Student: The target is a DUF2203 family protein from Pseudomonadota, with this sequence: MNHAHPYWPKLEAALSDTSGIIVPQGEDEGAYFERLRSSIREHATGAEMVSATVAAPGFAHRELGSRISGWLLARSEGYWLVYEPDEDLYYCFWGADADSLGAHGVCGNPLYCWWD

The starting minibinder, 84 residues long, is: GYELIKNYVVDKEEGVTGDFEFDPEKNEYRLTVFDKDGKILLIVYAKNKPERLALQIMLQVYKDYKEKGLLNGQEVDVEDVVLQ

Folding the sequences together gives this model.
């Protein structure tokens, strides 16, 4: 696993939370959740502070155009799994590189912020 | 025109499903959300977004509208939604 990341143990514990996860029609839920966990682990990154600009539809607790910062945990293509320790929340940030990330209203447990 | 990508179980407890579609001419995704009887609860659009992000945003809109009692068959673009 990602031994060097200070929040990886926190992430691993949080991967057990399956509340609110949307499962494709006809999929076995348990198998789908395991695929998400495997995908996150396969795409693990080193520790890096990243920021995103809140874009529509946004978050109830954040103004559009404001900034969210957190620690990068995993990255696949344009999708960035980020942990904000002060709020104990995971986010899906989106963008091509670290200086152009958007946060579009996806936050919660890490499985909710990822897909396969 | 819109072409089906996949049907999703949007809300298992309520029996809600959704048809997730893409129109390449508009570069636009559409999620049509149905109750257990096939009645349309919501239609959500997302233009100029990657597939995976579009779906996640649309599912967040469903959850927000369910909480607010707005699952009344309306059509909405994700750019016009303000989560609360």
């Amino acid at each position: 696993m990602n031994h060097a990341h200070p929040y990886w143990p926190k992430l691993e514990a949080a991967l057990s939370d399956t509340s609110g996860i949307i499962v494709p029609q006809g999929e076995d839920e348990g198998a789908y959740f395991e695929r998400l966990r495997s995908s996150i682990r396969e795409h693990a990154t080193g520790a890096e502070m990243v920021s995103a600009t809140v874009a529509a539809p946004g978050f109830a607790h954040r103004e559009l155009g404001s900034r969210i910062s957190g620690w990068l945990l995993a990255r696949s293509e344009g999708y960035w799994l980020v942990y904000e320790p002060d709020e104990d929340l995971y986010y899906c940030f989106w963008g091509a590189d670290a200086d152009s990330l958007g946060a579009h209203g996806v936050c919660g447990n890490p499985l909710y912020c990822w897909w396969d | 025109g819109y072409e089906l990508i996949k049907n999703y179980v949007v809300d298992k407890e309520e029996g809600v499903t959704g048809d997730f579609e893409f129109d390449p001419e508009k570069n636009e995704y559409r999620l049509t959300v149905f109750d257990k009887d096939g009645k349309i609860l919501l239609i959500v659009y997302a233009k100029n977004k990657p597939e995976r992000l579009a779906l996640q945003i649309m599912l967040q809109v469903y959850k927000d509208y369910k909480e607010k009692g707005l699952l009344n068959g309306q059509e909405v673009d994700v750019e016009d939604v303000v989560l609360q």

What is the site like?

Tutor: The binder's first strand runs along target V23, P24 and Q25. Its helix lies against target I22, Y79, W94, H104, Y112 and W115, and its tail meets the target loop around P57. All structures and binding outcomes here are computed, not measured.

Student: Would a candidate with V9W and R52K hold the target more firmly?

Tutor: Yes, more firmly, by prediction, and it becomes the template, the best design so far on which further replacements are made. Strand residue W9 keeps valine's contact with target Q25 and adds a backbone hydrogen bond with V23. Helix residue K52 still rests against target Y79 and W115, without arginine's hydrogen bond to Y79. Neither replacement can be credited alone.

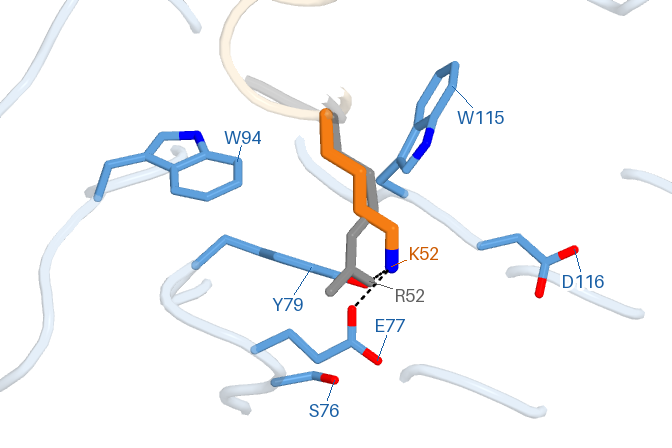
R52K, with the old side chain gray, the new one orange, and target residues including E77, Y79, W94 and W115 blue. Each close-up shows one of several predicted models, with close polar atoms joined by dashes; the text counts only contacts that most of the models share.

Student: How would you categorise W9L?

Tutor: Affinity-reducing in the model, so W9 stays. Leucine only grazes target I22, V23 and Q25. The backbone bonds from binder positions 9 and 7 disappear, as does binder K6's contact with target P24, suggesting that the strand loosens.

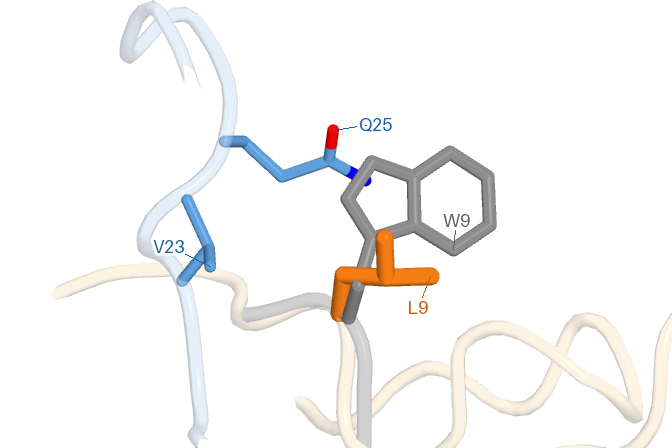
W9L beside target V23 and Q25.

Student: What happens to binding with T17S and L83T?

Tutor: It is predicted to stay level, so neither is kept. Position 17, on the second strand, hardly reaches target Q25 either way. In the tail, threonine trades some of leucine's packing for hydrogen bonds to the backbone of target P57, G58 and F59, perhaps an even exchange.

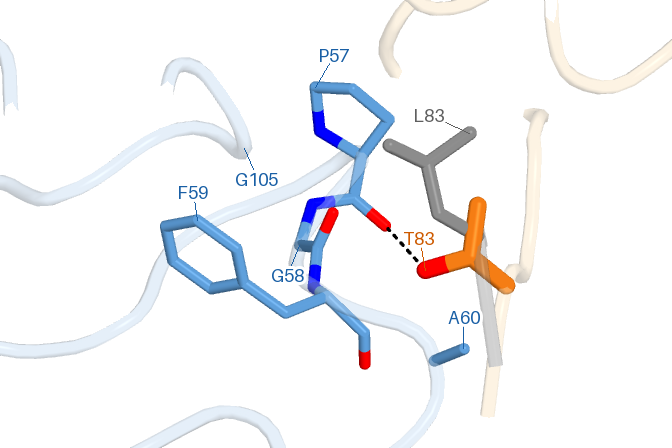
L83T beside target P57, G58 and F59.

Student: Would W9L together with Q60L give a firmer hold?

Tutor: No, the modelled hold is about as firm as before, and the template stands. L9 again loses the backbone bond with target V23. Helix residue L60 gives up glutamine's hydrogen bonds to target G105 and Y112, and sits against G105 and V106. Since W9L alone does worse, this nonpolar contact may compensate.

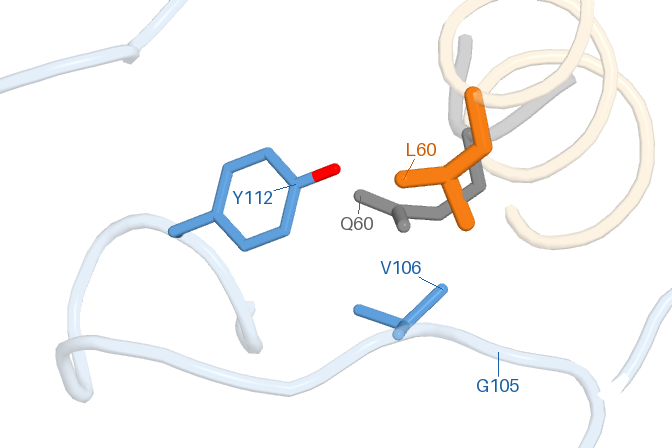
Q60L beside target G105, V106 and Y112.

Student: Which category fits Q84H?

Tutor: Affinity-neutral, as computed, and it is dropped. At the binder's tip, both glutamine and histidine merely brush target A60.

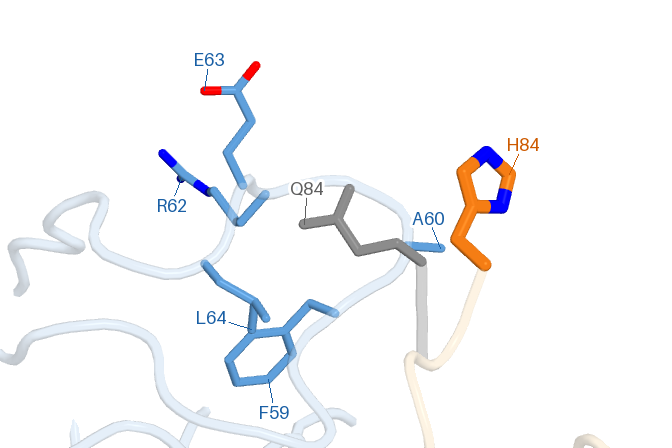
Q84H near target F59, A60 and R62.

Student: What does Q84Y do to binding?

Tutor: Binding is expected to stay level, so Q84 remains. The larger ring engages target A60 no more than glutamine does.

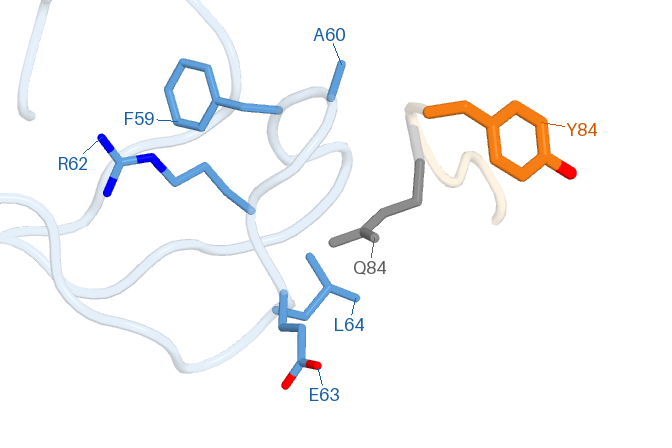
Q84Y near target F59, A60 and R62.

Student: Would the binder hold on more firmly with V10M?

Tutor: Yes, the prediction is a firmer hold, and this candidate becomes the template. Valine on the first strand scarcely reaches target I22, whereas methionine settles against it. Its longer, flexible, nonpolar side chain plausibly bridges the gap to that hydrophobic residue.

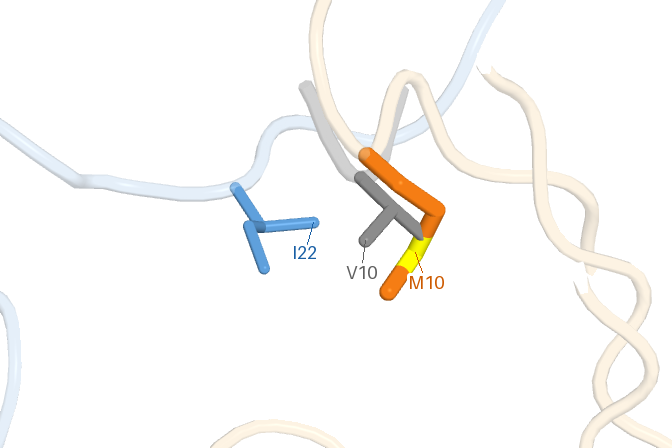
V10M beside target I22.

Student: How do you classify N7I?

Tutor: As neutral for predicted affinity, so it is not retained. Both residues lie against target Q25 and share a backbone hydrogen bond with it, which needs no particular side chain. Binder K63 gains contacts with target G20 and I22, without evident benefit.

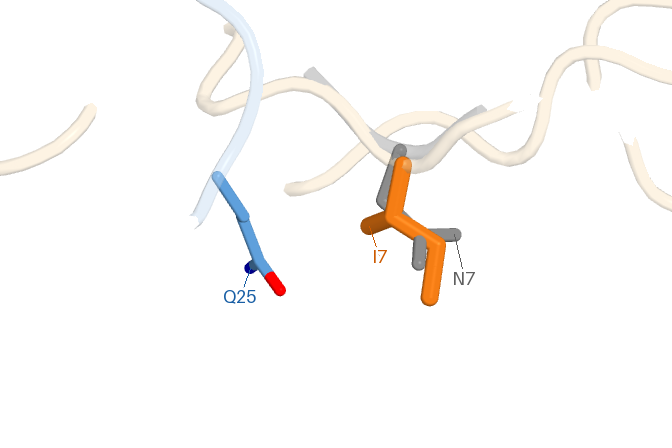
N7I beside target Q25.

Student: What happens when the binder carries M10R?

Tutor: Predicted binding deteriorates sharply, and M10 stays. Arginine makes only glancing contact with target I22, and its charge probably suits that nonpolar neighbour poorly. Although the helix gains hydrogen bonds, binder Y8 loses contact with target V23, binder K52 with target W94, and binder L83 loses its backbone bond with target P57.

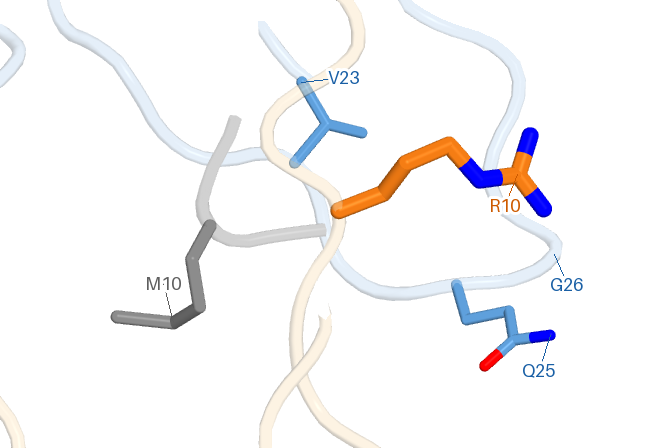
M10R near target V23, Q25 and G26, with the old binder laid onto the new pose.

Student: Would E79R tighten the hold?

Tutor: No, the computed hold is much the same, and E79 stays. This loop position only skims target A56 with either charge. Binder V61 loses contact with target P57, at no apparent cost.

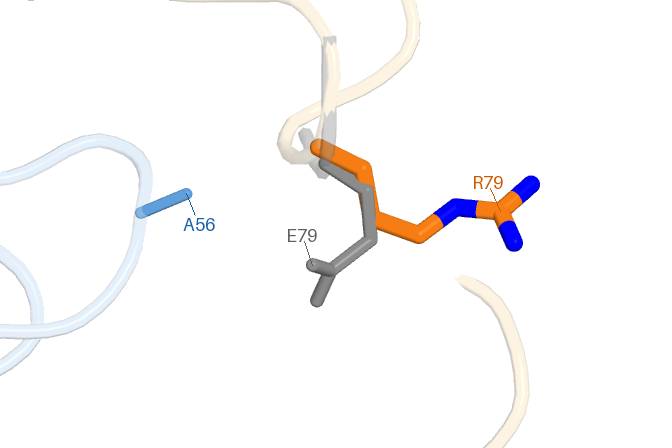
E79R near target A56.

Student: Where does L83E fall?

Tutor: It is affinity-neutral in the model, and not adopted. Leucine lies along target P57, G58 and F59 and bonds to the P57 backbone, while glutamate just brushes R62 and E63. The contacts do not explain why that loss costs so little.

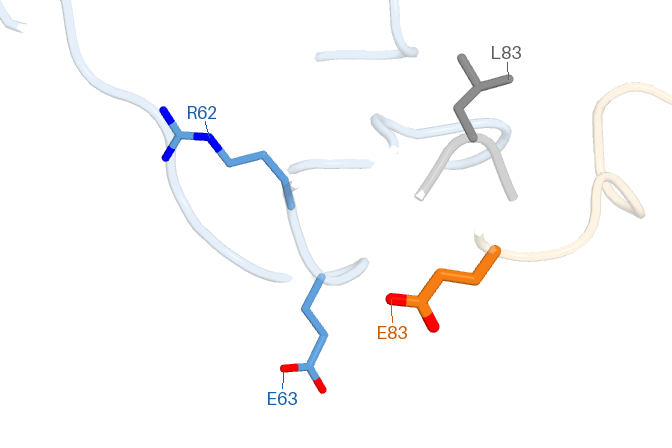
L83E near target R62 and E63, with the old binder laid onto the new pose.

Student: How does binding respond to Q56M?

Tutor: It is predicted to stay level, leaving the template unchanged. The template's glutamine sits loosely on the helix face, whereas methionine nestles against target C92, W94, V106 and W115. Closer nonpolar contact brings no clear gain here.

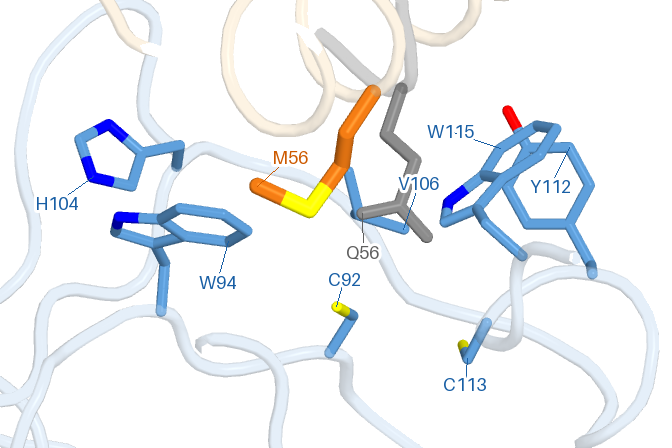
Q56M among target C92, W94, V106 and W115.

Student: Would a candidate with V78W grip more firmly?

Tutor: No, about as firmly, by prediction, so V78 remains. Tryptophan reaches from the loop onto target P57, which valine hardly meets. Elsewhere, contacts with target C92 and W115 appear while others with V23, W94 and P57 vanish, possibly cancelling out.

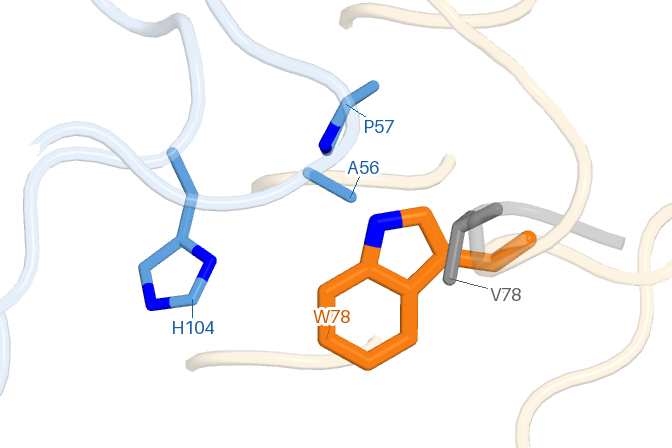
V78W beside target A56, P57 and H104.

Student: How would you categorise L59F?

Tutor: Affinity-enhancing, as modelled, and it joins the template. Both side chains lean from the helix onto target I22, but the broader aromatic ring may cover it better. Binder Q60 also gains a backbone hydrogen bond to target Y112, while binder V61 leaves target P57.

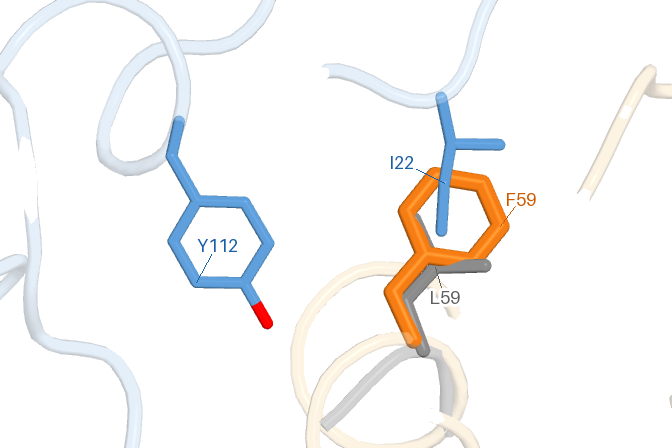
L59F beside target I22 and Y112.

Student: What happens to binding with K6F?

Tutor: It is expected to deteriorate greatly, so K6 stays. Lysine on the first strand rests against target P24, while phenylalanine finds no lasting contact. Binder Q60 and L83 also lose packing with target G105 and F59, respectively. The rigid ring may fit badly where a flexible chain can adapt.

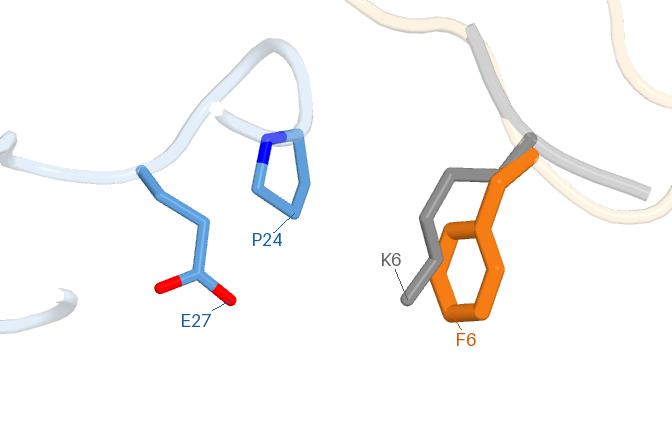
K6F near target P24 and E27.

Student: Would W9V make the hold firmer?

Tutor: No, the predicted hold is about the same, and W9 is retained. Valine here keeps both the backbone bond with target V23 and the contact with Q25. Since valine favours strands and leucine loses that bond, strand pairing may matter more than size.

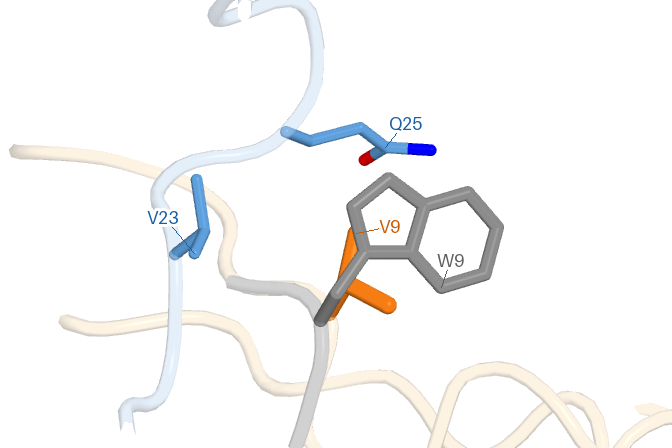
W9V beside target V23 and Q25.

Student: Which category fits K6E?

Tutor: Affinity-neutral by prediction, so the template stands. Glutamate lies against target P24 as lysine does. Set beside phenylalanine, this suggests a need for a flexible polar chain of either charge.

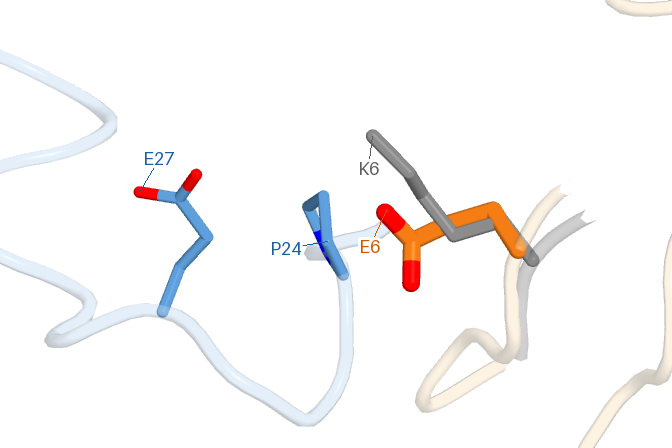
K6E near target P24 and E27.

Student: Which design is best overall?

Tutor: The one carrying V9W, V10M, R52K and L59F, predicted with a confident interface to bind far better than the start: GYELIKNYWMDKEEGVTGDFEFDPEKNEYRLTVFDKDGKILLIVYAKNKPEKLALQIMFQVYKDYKEKGLLNGQEVDVEDVVLQ

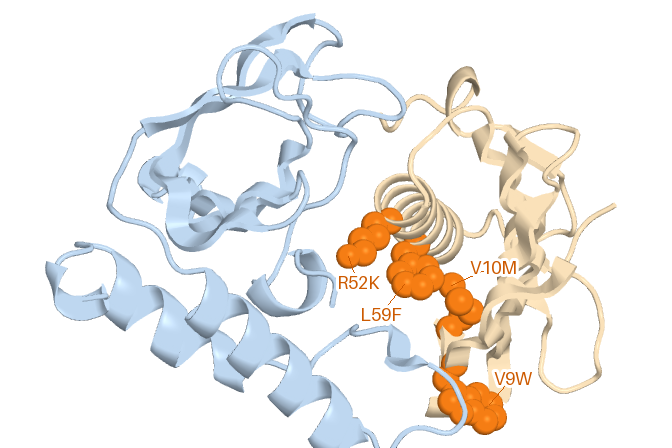
The final complex, with the target pale blue, the binder pale orange and side chains that differ from the start as orange spheres.

Student: What does this target want from a binder?

Tutor: The predictions favour hydrophobic cover for target I22, from methionine at binder position 10 and phenylalanine at 59. They also favour a first strand paired with target V23 and Q25, with tryptophan or valine at 9 and lysine or glutamate at 6.

In the best model's helix, binder K52 forms a salt bridge with target E77 and lies against Y79, W94 and W115. Binder L53 and I57 offer nonpolar surface to target H104, and binder Q60 hydrogen-bonds to target Y112, though none of these is tested alone. The tail tolerates varied side chains without gain. The predictions argue against arginine at 10, phenylalanine at 6 and, as a lone replacement, leucine at 9.